The target is a bacterial histidine kinase.

Target sequence: MIDFIARNFQDNHLAGLLIGKYYRAKELGLELIFDPACFVDRLPTALSHNEWISIVGNLLDNAYNASLRQPQGSKQIECLINSDGQEVIIEIADQGCGIDEALRDRIFERGVTSSASKDHGIGLWLVRSYVEQAGGSIVVENNIPFGTIFTLYIPLTRDEHHG

Starting binder: MSEEELERRHEAERLSRRTGKLLGKFLSGELTNEETRAHAEELARDNPYFPDFVDEFMAFVDELAQ

All structures and binding outcomes described here come from a predictive model, and none has been measured.

Design 1 makes two substitutions in the starting binder, R18Q in helix 1 and E42Q in helix 2. Neither old residue has known partners, because the model cannot place the starting binder on the target with confidence. The pair underperforms in silico. The placement stays uncertain, so there are no contacts to explain the drop, and the starting sequence remains the baseline.

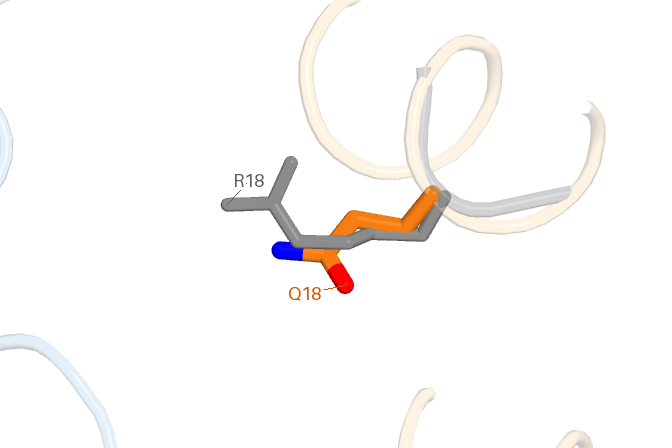
R18Q with the old binder laid onto the new pose and no target residue near enough to draw; close-ups show the old side chain in gray, the new one in orange and target residues in blue. The close-ups each come from a single predicted structure, whose polar contacts are dashed; the text goes by what most predictions agree on, which may be fewer bonds.

Design 2 puts two large aromatic side chains on helix 1, H10W and R17Y, again at positions with no established contacts. It is inferior to the baseline by the score. This binder also finds no reliable position, and neither substitution can be blamed separately. Both are dropped.

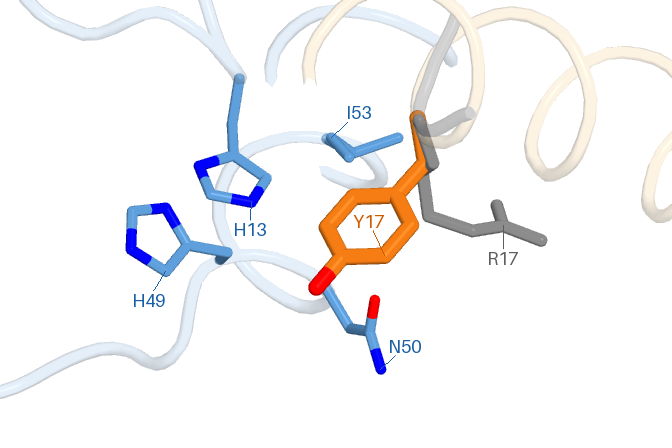
R17Y with target H13, H49, N50 and I53, the old binder laid onto the new pose.

Design 3 tries H10R alone, replacing the same unplaced histidine. By the model, it is more likely to bind. The binder now takes a defined pose, with R10 forming a salt bridge to target E87 and lying against target Y153. Arginine offers both a positive tip for the carboxylate and a long stem for the aromatic ring, which probably helps anchor helix 1. This becomes the baseline.

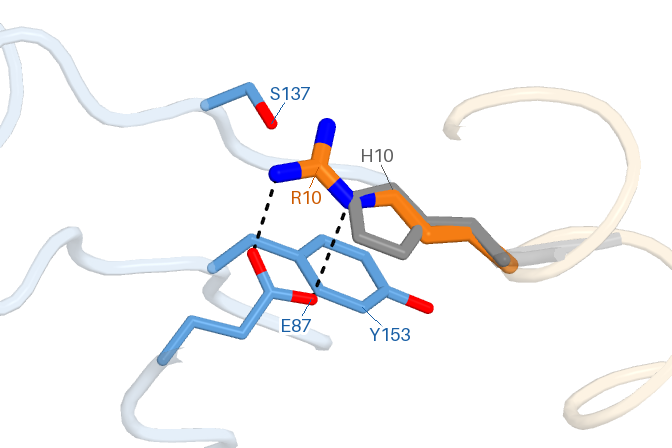
H10R with target E87, S137 and Y153.

Design 4 makes L22K in helix 1, where the leucine rests against I144 in a target loop. The variant underperforms the baseline in silico, and the pose becomes uncertain again. A charged amine is likely a poor replacement for a hydrophobic partner to isoleucine. L22 stays.

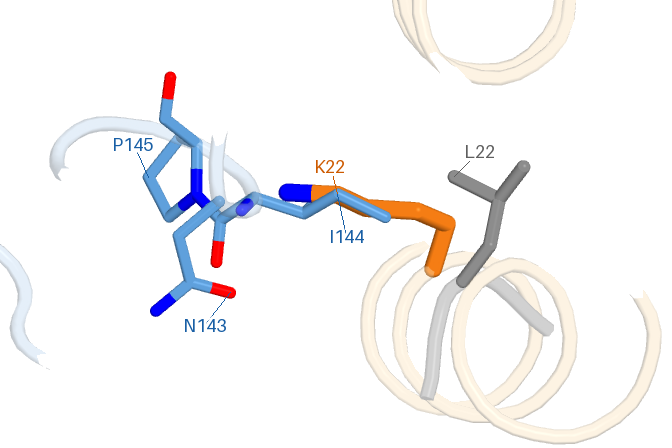
L22K with target N143, I144 and P145, the variant laid onto the earlier design's pose.

Design 5 introduces D46Y in helix 2. The aspartate sits close to target E141, which is also negative. By the score, the design is superior. Y46 lies against E141 and hydrogen bonds to the backbone of target N142. The gain could come from removing the repulsion, from the new contacts, or from both. D46Y joins the baseline.

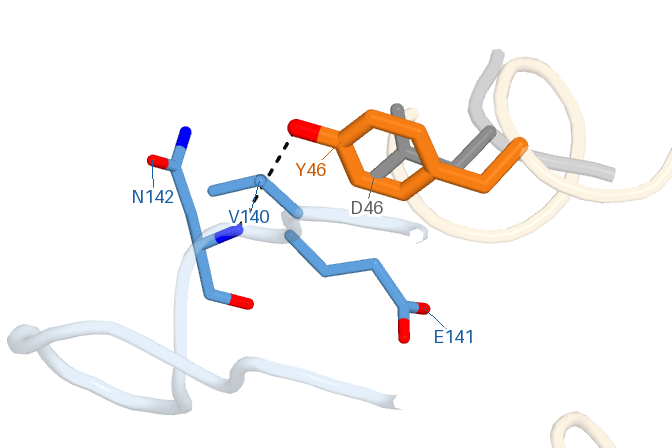
D46Y with target V140, E141 and N142.

Design 6 reverses a charge with R10E, at the arginine that pairs with target E87 and touches Y153. The model rates it far less likely to bind. E10 still reaches Y153, but it puts a negative charge next to E87. Hydrogen bonds from binder K21 to target N143 and from binder Y46 to the target N142 backbone also disappear. Since the aromatic contact survives, charge appears to be what matters most at position 10, and the arginine is kept.

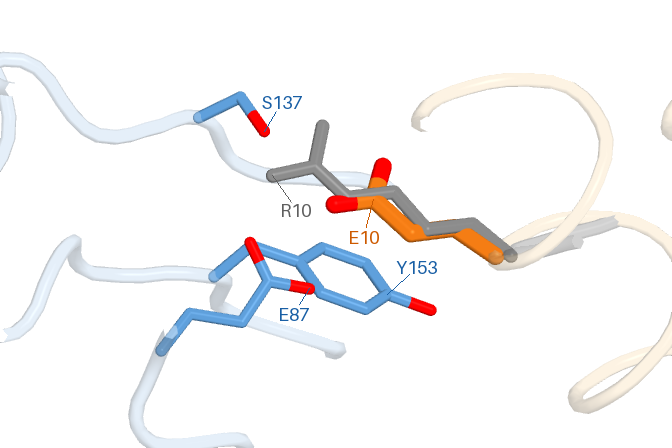
R10E with target E87, S137 and Y153.

Design 7 combines R14Y and K21L in helix 1. R14 lies across target V139 and T151 and hydrogen bonds to Y153, while K21 has a salt bridge to target E78 and a hydrogen bond to N143. In silico, it underperforms by a wide margin, and the model can no longer settle on a pose. Taking two positive charges away from an acidic surface is a plausible cause, though their separate costs are unknown. The baseline is unchanged.

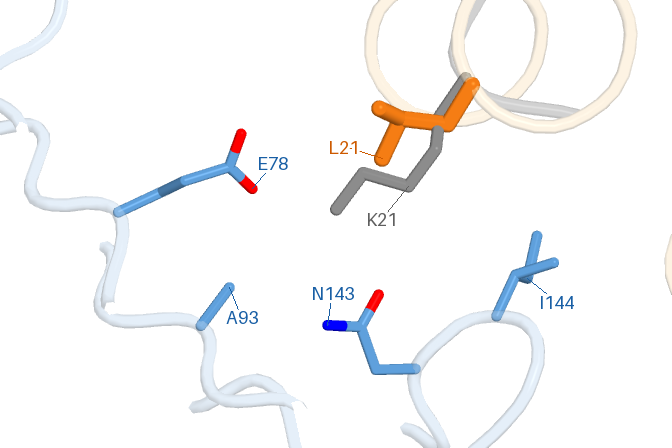
K21L with target E78, A93, N143 and I144, the variant laid onto the earlier design's pose.

Design 8 makes R9T in helix 1, replacing an arginine that hydrogen bonds to target Q86. The result is inferior by the score. T9 makes no lasting contact, probably because it is too short to reach that loop. R9 is retained.

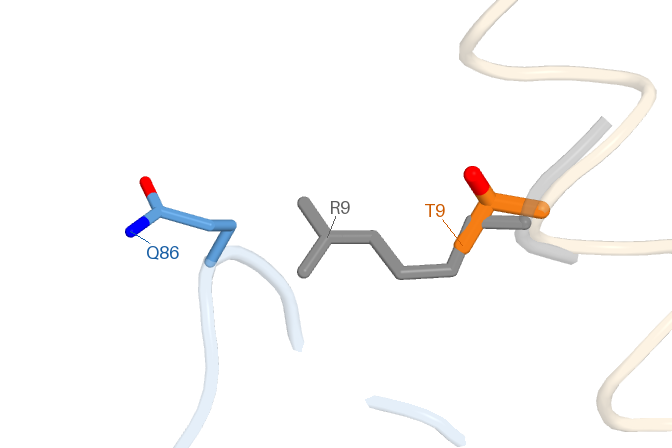
R9T with target Q86.

Design 9 carries R18A. This helix 1 arginine bridges target E91 and E141, lies against I149 and hydrogen bonds to T151. The alanine variant is much less likely to bind, by the model, and has no dependable pose. A methyl group can replace none of those polar interactions, and the size of the loss from one substitution suggests that R18 is a central anchor. It stays in the baseline.

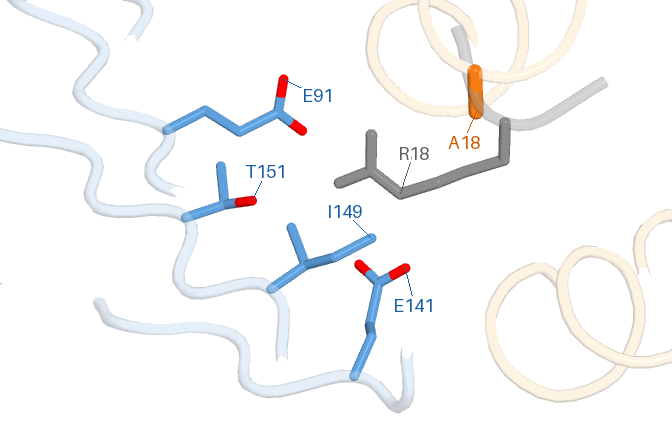
R18A with target E91, E141, I149 and T151.

Design 10 pairs K25L in helix 1 with F60R in helix 3. K25 touches target I144 and P145, whereas F60 has no consistent target contact. Together they outperform the baseline in silico. L25 sits against I144, R60 stays out of the interface, and binder R9 loses its hydrogen bond to target Q86. Leucine plausibly suits this nonpolar loop better than lysine does, but neither substitution is tested alone. Both are carried forward.

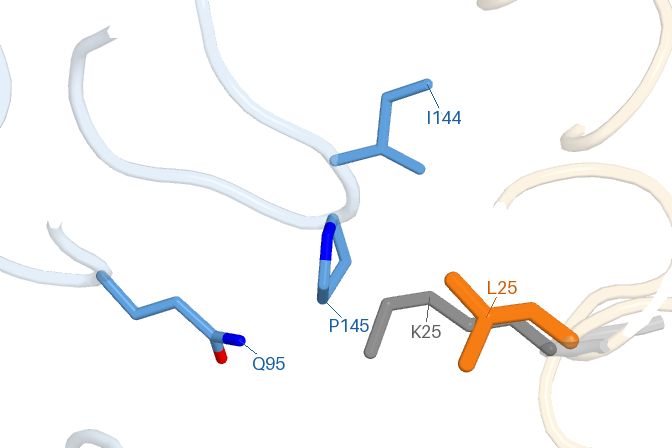
K25L with target Q95, I144 and P145.

Design 11 removes a hydroxyl with Y46F. In the baseline, the tyrosine rests on target E141 and hydrogen bonds to N142, including its backbone. The design scores as inferior. F46 holds no stable contact, and a salt bridge that binder R9 makes with target E87 in this baseline is lost as well. A wholly nonpolar ring seems ill suited to this polar spot, so Y46 remains.

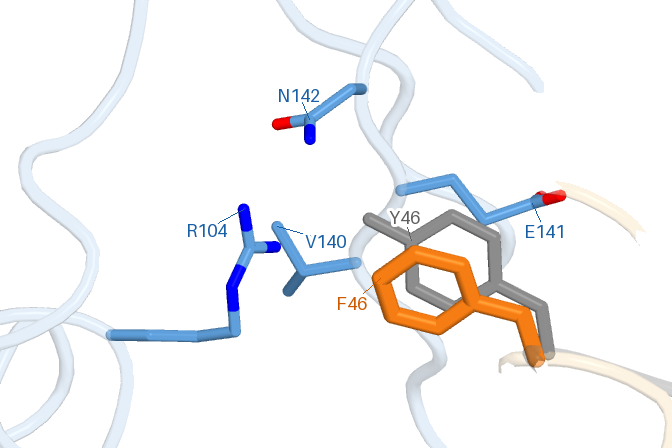
Y46F with target R104, V140, E141 and N142.

Design 12 makes R9K and Y46N. R9 currently forms salt bridges with target D84 and E87, and Y46 has its contacts with E141 and N142. The variant is about level with the baseline in silico. K9 keeps only the D84 bridge, and N46 has no persistent partner. Unless the two substitutions offset each other, the tyrosine's contacts are dispensable, and phenylalanine may have suffered more from being nonpolar than from losing them. Neither substitution is adopted.

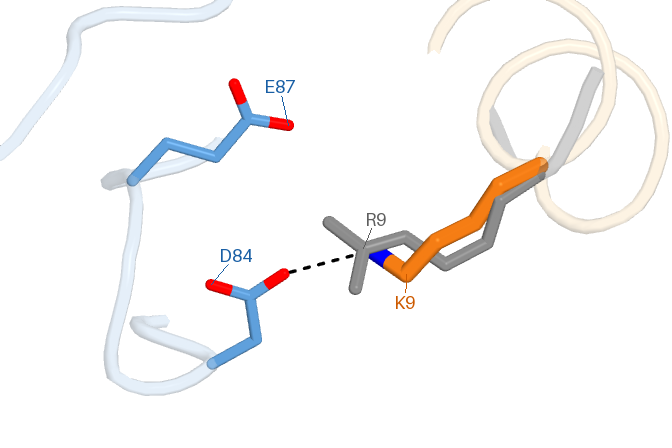
R9K with target D84 and E87.

Design 13 tests Y46R at the same site beside target E141 and N142. By the model, it is about as likely to bind as the baseline. R46 touches both residues, keeps the backbone hydrogen bond and adds a salt bridge to E141, while binder K21 loses its hydrogen bond to target N143. The extra ion pair brings no net gain, which suggests that several polar side chains serve equally well here. The baseline keeps tyrosine.

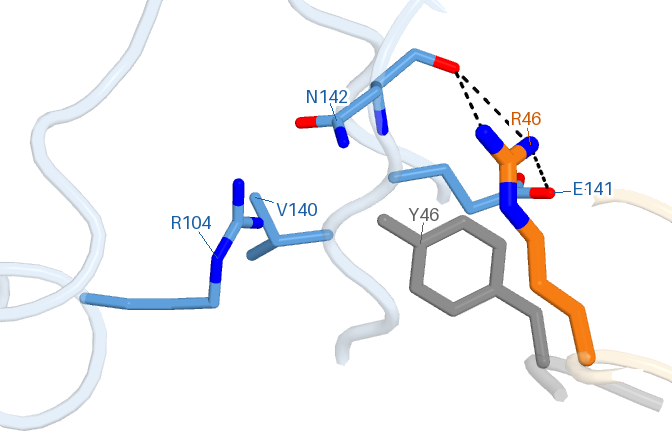
Y46R with target R104, V140, E141 and N142.

Design 14 combines E13D and R18M in helix 1. E13 only grazes target I89, while R18 pairs with E91 and E141 and lies against I149. By the score, it is far inferior. D13 makes no regular contact, and M18 nestles against target I144 and I149 but cannot form salt bridges. E13D may contribute, yet the result agrees with R18A and suggests that hydrophobic contact cannot replace the charge at position 18. Both substitutions are discarded.

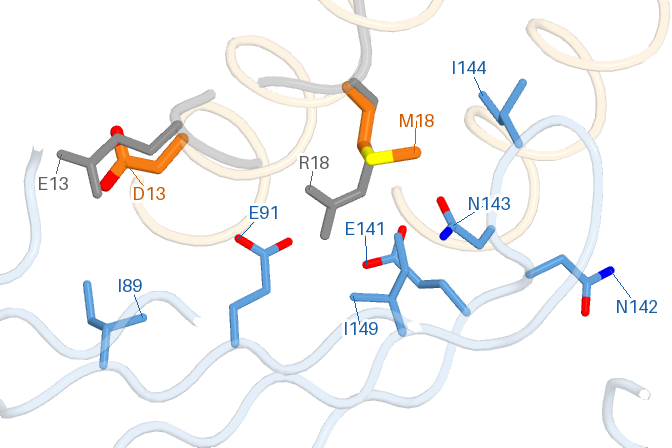
R18M and E13D with target I89, E91, E141, N142, N143, I144 and I149.

Design 15 introduces A44K in helix 2 and N47H in the loop after it. Neither original residue engages the target consistently. The model finds the variant more likely to bind. K44 has no target partner and H47 only brushes E141, but binder R45 gains a salt bridge to target E101 as binder R9 loses its bridge to E87. The benefit may be indirect, through a small shift in how helix 2 sits, and it cannot be assigned to either substitution. Both enter the baseline.

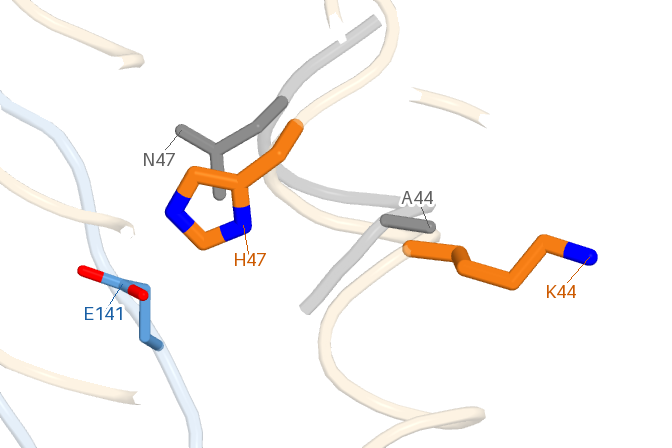
N47H and A44K with target E141.

Design 16 makes S2T near the N-terminus and N33Q in helix 2, both at positions without steady target contact. The score is essentially unchanged. The new residues also stay clear of the target, as might be expected for conservative swaps outside the interface. The baseline stands.

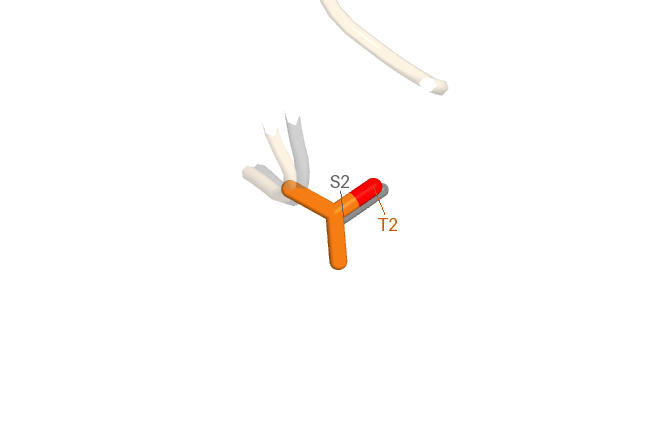
S2T, with no target residue near enough to draw.

Design 17 makes F50H in the loop before helix 3, where the phenylalanine has no regular contact with the target. It underperforms in silico. H50 makes none either, but the bridge from binder R45 to target E101 is lost. Direct contacts do not explain the result, though F50 may help hold the binder's own helices in place. The phenylalanine is kept.

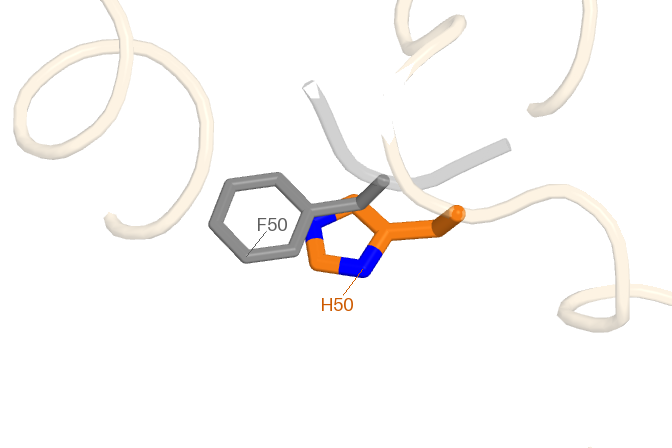
F50H, with no target residue near enough to draw.

Design 18 pairs M1P with Y46N. M1 has no target partner, and Y46 still meets target E141 and N142. The predicted likelihood of binding is about the same. Neither new residue holds a contact, and the bridge from binder R45 to target E101 disappears. Asparagine again appears tolerable at position 46, and the R45 bridge does not seem essential, so its loss alone is a weak explanation for F50H. The baseline does not change.

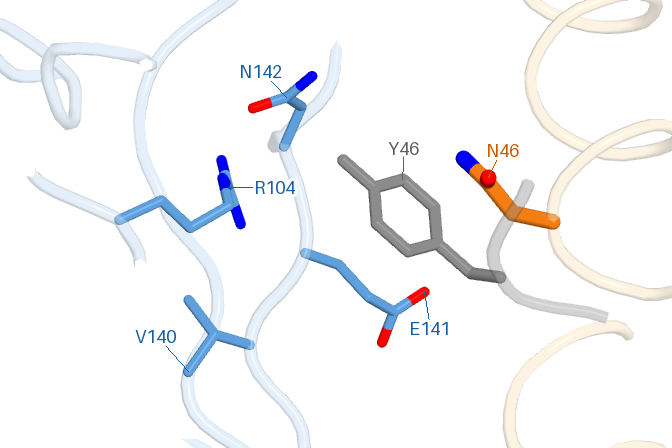
Y46N with target R104, V140, E141 and N142.

Design 19 adds a hydroxyl with F53Y in helix 3, at a residue that does not engage the target. In silico, it matches the baseline. Y53 also stays out of the interface, and keeping the aromatic ring probably preserves its role within the binder. It is not carried forward.

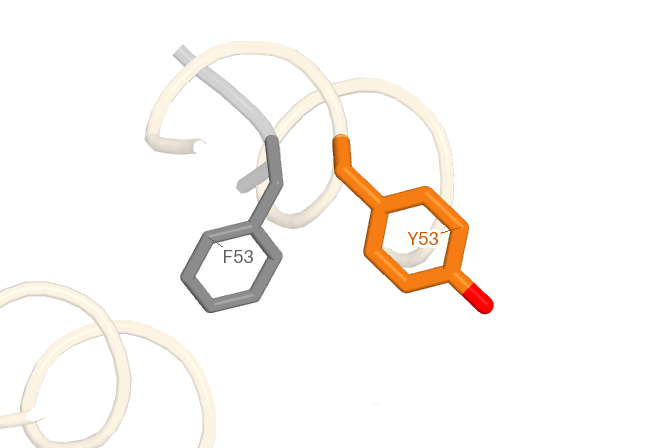
F53Y, with no target residue near enough to draw.

The best binder overall is design 15, which carries H10R, K25L, A44K, N47H, D46Y and F60R. It far outperforms the starting sequence in silico, and its interface is predicted with confidence.

Final binder: MSEEELERRREAERLSRRTGKLLGLFLSGELTNEETRAHAEELKRYHPYFPDFVDEFMARVDELAQ

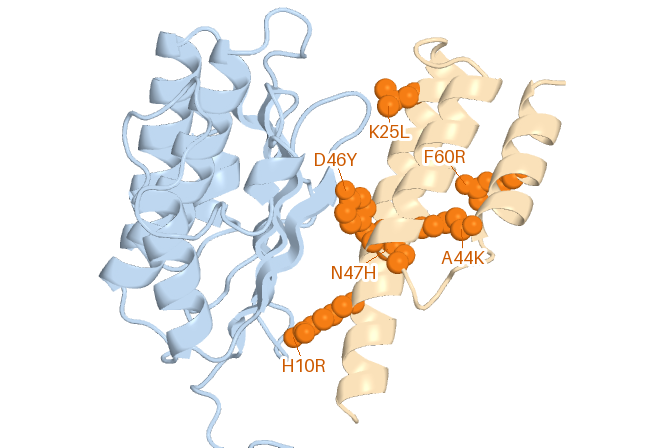
The whole final complex, with the target in pale blue, the binder in pale orange and side chains that differ from the start as orange spheres.

For this target, the predictions favor a helix that lays long, positive side chains across the acidic strands and a neighboring loop. Binder R10 pairs with target E87, R14 with E141, R17 with E91, R18 with both E91 and E141, and K21 with E78. The arginines also lie against target L80, V139, I149, T151 and Y153, so their length probably counts along with their charge. The evidence is clearest at positions 10 and 18, where single substitutions cause large predicted losses; positions 14, 17 and 21 are changed only in pairs. At the edge, binder position 9 appears to accept lysine or arginine better than threonine.

Beside this charged face, the model favors a hydrophobic cover for target I144, supplied by binder L22, L25 and L43, with H39 touching both I144 and P145. Binder position 46, next to target E141 and N142, appears to need a polar side chain without negative charge: tyrosine, arginine and asparagine fare similarly, although asparagine is tested only alongside other substitutions. The bridge from binder R45 to target E101 seems optional, and R45 also sits near the like charge of target R104.

The predictions argue against acidic residues facing target E87 or E141, against removing the positive charge at binder position 18, and against lysine at 22 or phenylalanine at 46. They also favor keeping binder F50 over histidine, even though it makes no steady contact with the target.